The target was the CipC-like antibiotic response protein from Aspergillus.

Target sequence: MTWFGDDHENAHHHKAVSEAQGHEGHLSHDAIGGAAAYEAMKKWQEHQAANGKPSDHAKAKEIGVGLATAAVTHLFETKGLNAIDRQKAEHRAKKDAEEAIARQY

Starting nanobody, numbered sequentially rather than by an antibody scheme: QVQLVESVGGLVQPGDSLRLSCAASGPSSWILGMAWFRQVPGKEREFVSHINFLGDTNYADSVEGRFTISRDSAKRTVYLQMNTLAPEDTAAYYCAASDLLDEGLTDEDEFDSWGQGTLVTVSS

Predicted complex (target, then binder):
């Protein structure tokens, strides 16, 4: 079950962030947050494929928001995003994950 | 490949406390859980404690109530606070990381990255 389709802005943000090399200064906290939410979606889908859908909304929200936070950490550490506001990127990623999870429960 | 680096252990007396840390770095895709294992020379490595990315913790029976695992998600660092140390806690302590999001991980096979280990000696 997907949070964002291929045409969603977060899929586009994820592609842009993945392809950026030596141009990290062009990335906004919204692009990073959207990319992180998309990565969290991919990890969520892997977990559901292996273990099934979490049983209730509160647990699913906890997992989804936690994955969004982990994805931001992953992007900041792998891309060296020193110029980007991490807290704003986290806020965007968590909000997008939370909204996506709510649509599924 | 993520790199795990444990803090320096030490030589302590029975009843003392010691805090270990383990920092993760490098281009790993995901760290969703971290754990401590320990090995007494001549014995198999055994589980000590695990914490997942949500803060769920579990402990081996031999350390529950004395040891506390915690994490700092912003720095990808895990800690082991070891209180009331006894000679049987003498071991090489290993940090491990997993991309499994489940709580209650205890098996070595569930962890794909390992530190070099750090020695903790509790004198007898």
């Amino acid at each position: 079950m997907t949070w964002f389709g291929d045409d969603h802005e977060n899929a586009h943000h994820h592609k842009a962030v993945s392809e950026a090399q030596g141009h990290e200064g062009h990335l906004s906290h919204d692009a990073i947050g959207g990319a992180a939410a998309y990565e969290a979606m991919k990890k969520w889908q892997e977990h559901q494929a292996a273990n099934g859908k979490p049983s209730d909304h509160a647990k699913a929200k906890e997992i989804g928001v936690g994955l969004a936070t982990a994805a931001v950490t992953h992007l900041f550490e792998t891309k060296g995003l020193n110029a980007i506001d991490r807290q704003k990127a986290e806020h965007r990623a968590k909000k997008d994950a939370e909204e996506a999870i709510a649509r599924q429960y | 490949q993520v790199q795990l680096v444990e803090s320096v252990g030490g030589l302590v007396q029975p009843g003392d406390s010691l805090r270990l840390s383990c920092a993760a770095s490098g281009p790993s895709s995901w760290i969703l859980g971290m754990a401590w294992f320990r090995q007494v020379p001549g014995k198999e490595r055994e589980f000590v404690s695990h914490i997942n990315f949500l803060g769920d913790t579990n402990y081996a029976d031999s350390v529950e109530g004395r040891f506390t695992i915690s994490r700092d998600s912003a720095k990808r660092t895990v800690y082991l606070q070891m209180n009331t140390l006894a000679p049987e806690d003498t071991a090489a302590y290993y940090c491990a990381a997993s991309d499994l999001l489940d709580e209650g991980l205890t098996d070595e096979d569930e962890f794909d990255s390992w530190g070099q280990g750090t020695l903790v000696t509790v004198s007898s």

All structures were computed, and the effect of each swap was inferred from how the predicted interface scored, not from measurement.

The first candidate combined Trp30Met in CDR1 with Leu54Val in CDR2 and scored about level with the starting design, which remained the reference. Met30 kept the tryptophan's contacts with target Glu39, Lys43, Ala70 and Ala71 and added His74, while the shorter Val54 retained target Glu62 but lost Ile63. In the binder framework, Ser73 and Ala74 gained backbone hydrogen bonds to target Thr73 and Arg86, respectively, and Arg76 lost its salt bridge to target Glu77. Gains and losses may have cancelled.

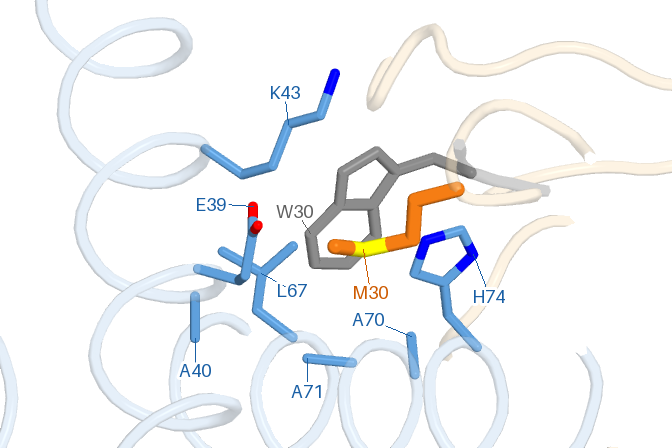
Trp30Met near target Glu39, Lys43, Ala70, Ala71 and His74, with the old side chain gray, the new one orange and target residues blue. Here and below, any dashes link polar atoms that lie close in one sampled model; some don't hold up in repeat predictions, and the text doesn't count them.

Leu32Met in CDR1, paired with Leu54Gln, scored far below the reference. Leu32 had rested against target Lys43 and Leu67, and Leu54 against Glu62 and Ile63, but the new complex could not be modelled reliably. Replacing both branched, nonpolar side chains may have loosened the packing, although neither swap could be blamed individually.

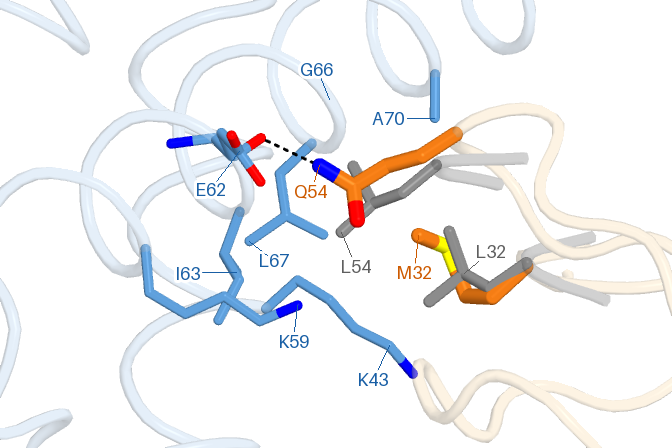
Leu32Met and Leu54Gln with target Lys43, Glu62, Ile63 and Leu67.

Trp30Tyr alone was far inferior by the score. No dependable binding arrangement was predicted to replace the one in which tryptophan covered target Glu39, Lys43, Ala70 and Ala71. An aromatic ring was evidently not enough, and tyrosine's shape or polar hydroxyl may have suited the alanine patch poorly.

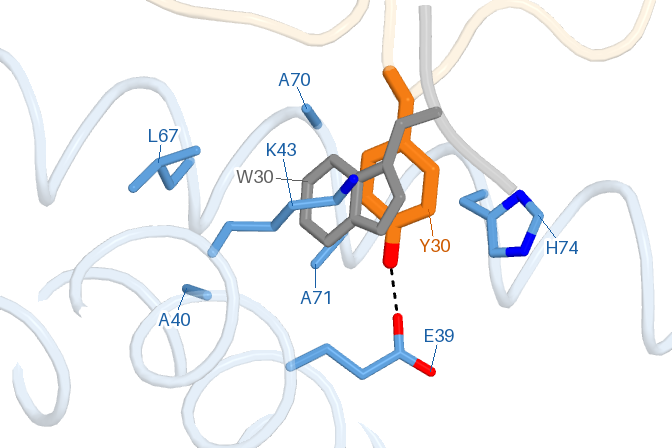
Trp30Tyr with target Glu39, Lys43, Ala70 and Ala71.

With Ser28Gly in CDR1, the candidate scored above the reference and replaced it. Serine had made a backbone hydrogen bond to target His74, whereas glycine only brushed His74 and Thr78. Asp99 in CDR3 also lost its salt bridge to target Lys43. These losses did not explain the gain, which may have come from glycine's greater backbone freedom.

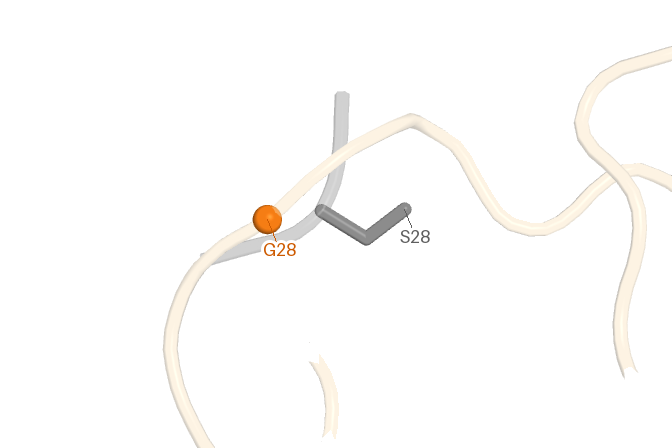
Ser28Gly, with no target residue close enough to be drawn.

Trp30Met together with Leu100Ile in CDR3 was superior by the score, and both swaps were carried forward. In the reference, Trp30 had touched target Glu39, Lys43, Leu67, Ala70, Ala71 and His74, and methionine kept these contacts except for Glu39 and Leu67. Neither residue at binder position 100 engaged the target consistently. Binder Asp99 regained its salt bridge to target Lys43, binder Glu103 formed one with target Lys59, and binder Arg76 left target Thr73. The CDR3 loop may have settled more favorably, but the credit could not be divided between the swaps.

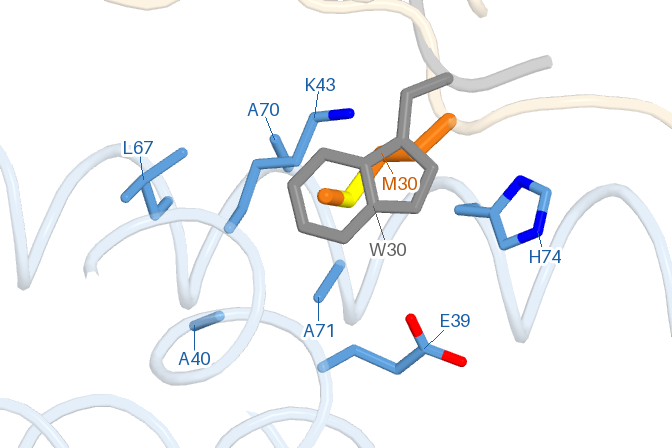
Trp30Met with target Glu39, Lys43, Leu67, Ala70, Ala71 and His74.

Leu54Ala put the score far below that of the new reference. Leucine had lain against target Glu62 and Ile63, while alanine made no lasting contact. A restored salt bridge from binder Arg76 to target Glu77 did not compensate, suggesting that this CDR2 position needed enough side chain to reach the target helix.

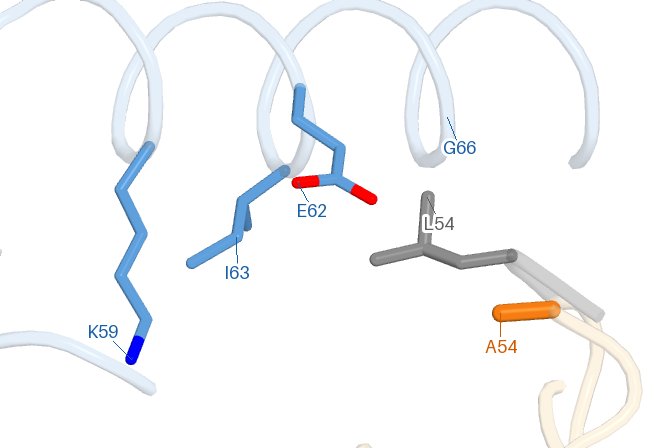
Leu54Ala with target Glu62 and Ile63.

Leu54Phe also scored below the reference, though by less. The ring kept target Glu62 and Ile63 and added Gly66, and binder Gly28 gained a backbone hydrogen bond to target His74. However, the bridge between binder Glu103 and target Lys59 disappeared. The rigid ring may have fitted less well than leucine despite its wider reach.

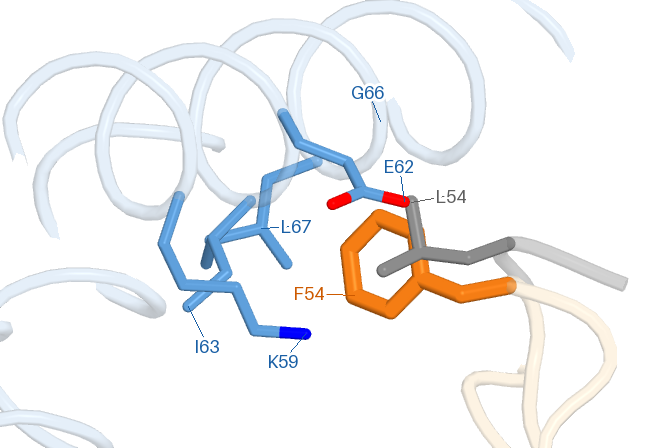
Leu54Phe with target Glu62, Ile63 and Gly66.

The Gly28His candidate was much inferior by the score. Histidine, like glycine, only grazed target His74, so the contacts offered no explanation. A side chain here may have restricted the CDR1 conformation, consistent with glycine's earlier advantage over serine.

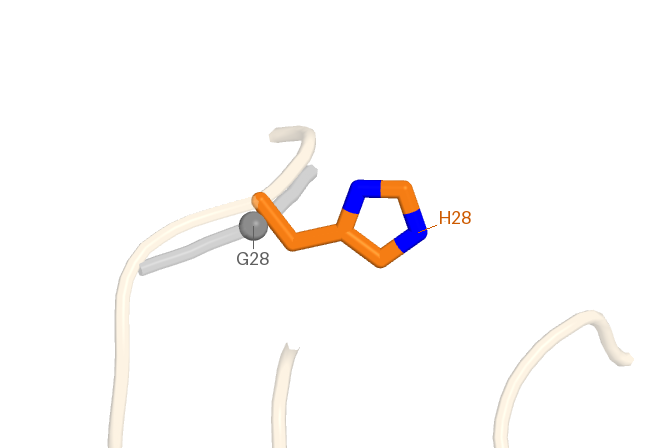
Gly28His, with no target residue near enough to be shown.

Gly104Arg in CDR3 scored below the reference. Neither residue had a persistent contact with the target, and the only change noted was a backbone hydrogen bond from binder Gly28 to target His74. The cost was presumably indirect, perhaps through loop shape or added positive charge.

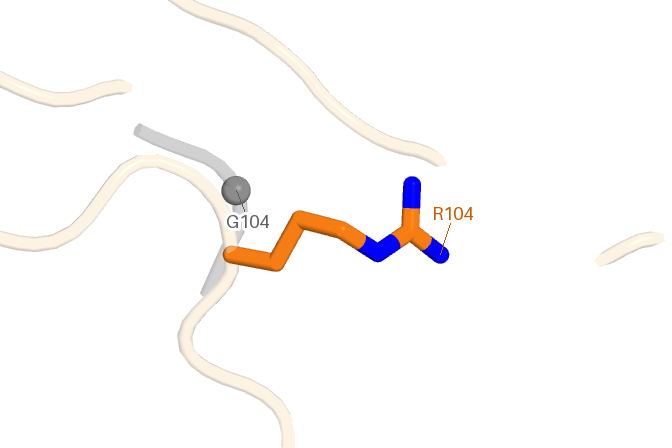
Gly104Arg, with no target residue within drawing range.

Met30Ala left the candidate far below the reference. Methionine had spanned target Lys43, Ala70, Ala71 and His74, and with alanine the binder could not be placed with confidence. A methyl group was probably too small to cover a patch that both methionine and tryptophan had reached across.

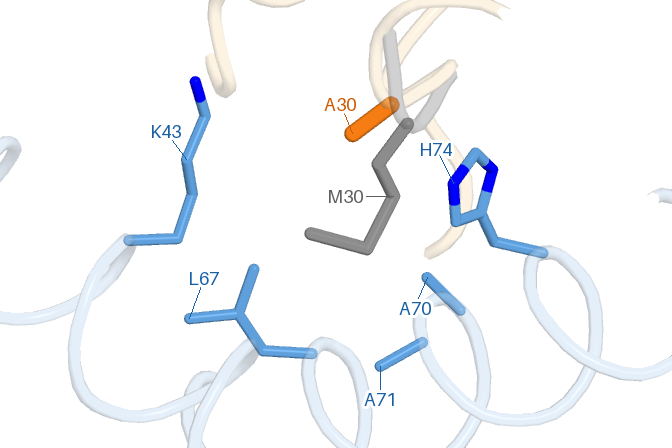
Met30Ala laid onto the earlier design's pose, with target Lys43, Ala70, Ala71 and His74.

Pro27Arg in CDR1 left the score essentially unchanged and was not kept. Proline had made only glancing contact with target Thr78, and arginine lay near the similarly charged target Lys79. Any repulsion appeared to matter little at this edge of the interface.

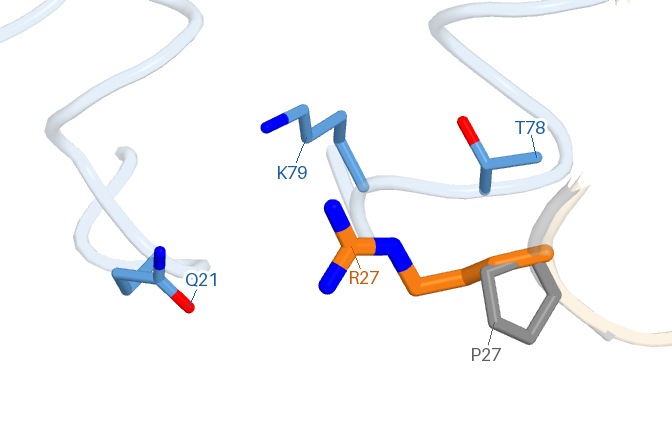
Pro27Arg with target Thr78 and Lys79.

Phe53Val in CDR2 scored above the reference and was carried forward. Phenylalanine had lain over target Gly66 and Leu67, whereas valine met Ala70. The neighboring binder Leu54 shifted its contact from target Glu62 to Gly66 while keeping Ile63. Because glycine and alanine leave a helix surface shallow, a compact nonpolar residue may have let CDR2 sit more snugly against it.

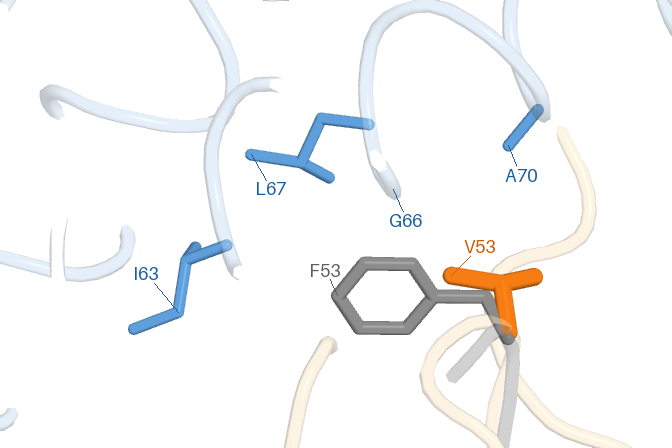
Phe53Val with target Ile63, Gly66, Leu67 and Ala70.

By the score, Leu32Asp was far inferior to this reference. Aspartate still touched target Lys43 and formed a salt bridge with it, but lost leucine's contact with target Leu67, and binder Asp99 lost its own bridge to Lys43. The swap thus appeared to sacrifice hydrophobic packing merely to exchange one ion pair for another.

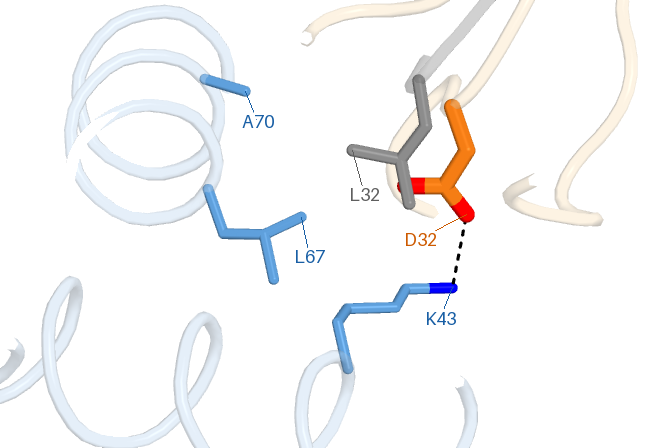
Leu32Asp with target Lys43 and Leu67.

Gly28Lys scored below the reference. Lysine made a backbone hydrogen bond to target His74, which glycine had only skimmed. As with serine, that bond accompanied a lower score, again suggesting that a flexible backbone mattered more at this position.

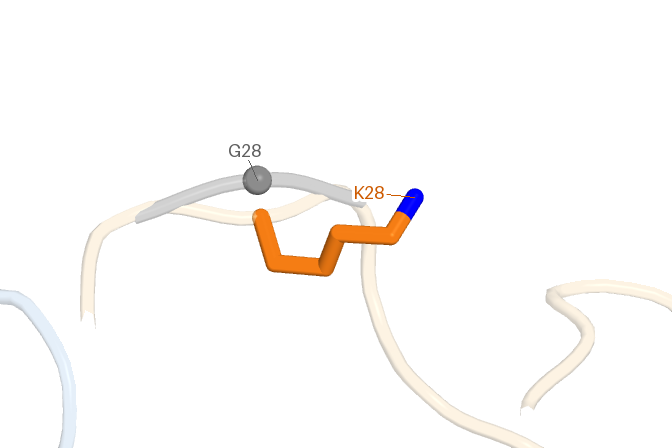
Gly28Lys, with no target residue close enough to appear.

Leu101Gly in CDR3 dropped the score far below the reference. Leucine had been seated against target His47 and Leu67, while glycine held no stable contact, and binder Leu54 also lost target Gly66. A new hydrogen bond from binder Asp102 to target Asn51 did not make up the difference. Leu101 probably served as a hydrophobic anchor for the loop.

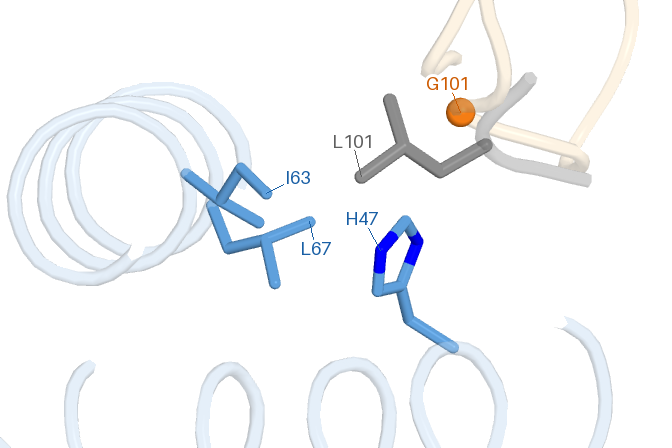
Leu101Gly with target His47, Ile63 and Leu67.

Leu54Lys combined with Leu101Phe scored on a par with the reference, which was retained. Lys54 kept target Ile63, gave up Gly66, and both touched Glu62 and formed a salt bridge with it. Phe101 preserved target His47 and Leu67 and added Ile63. Binder Val53 also reached target Gly66, and binder Glu103 hydrogen-bonded to target His47. The extra contacts brought no net benefit, and opposing effects of the two swaps could not be excluded.

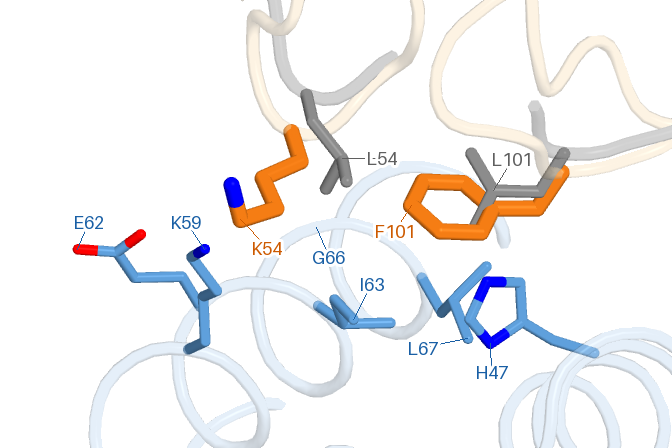
Leu101Phe and Leu54Lys with target His47, Glu62, Ile63, Gly66 and Leu67.

The best design carried Ser28Gly, Trp30Met, Phe53Val and Leu100Ile. It scored far above the starting nanobody, and its interface was predicted with confidence.

Final sequence: QVQLVESVGGLVQPGDSLRLSCAASGPGSMILGMAWFRQVPGKEREFVSHINVLGDTNYADSVEGRFTISRDSAKRTVYLQMNTLAPEDTAAYYCAASDILDEGLTDEDEFDSWGQGTLVTVSS

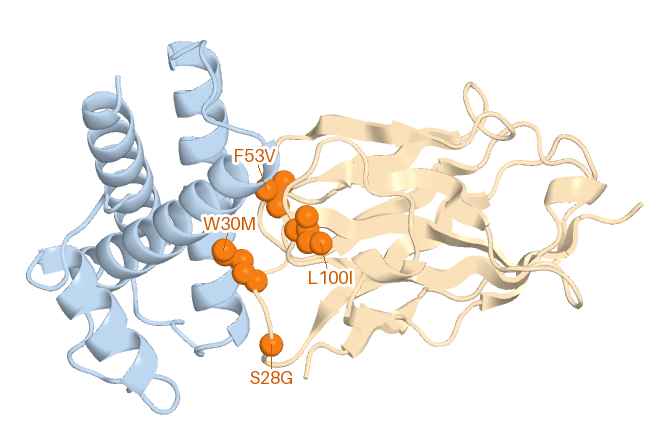
The whole final complex, with the target pale blue, the binder pale orange and side chains that differ from the start as orange spheres.

Overall, the predictions favored closely fitting nonpolar side chains against the target's helices. Binder position 30 was best served by methionine, adopted alongside Ile100, covering target Lys43, Ala70, Ala71 and His74, with tryptophan also workable. Leucines at binder positions 32 and 101 shared target Leu67 and met Lys43 and His47, respectively. In CDR2, the preferred pairing was a compact Val53 against target Ala70 and a medium-sized Leu54 against Ile63 and Gly66. Lys54 and Phe101 were tolerated together. Polar support came from binder Asp99 bridging to target Lys43 and from framework Ser73, Ala74 and Arg76 meeting target Thr73, Arg86 and Glu77.

The predictions argued against shrinking binder positions 30 and 54 to alanine or 101 to glycine, and against Tyr30, Asp32 or Phe54. They also favored keeping glycine at binder position 28 and, over arginine, at 104. An added hydrogen bond or salt bridge did not make up for lost nonpolar packing at binder positions 32, 54 or 101 when those were changed alone.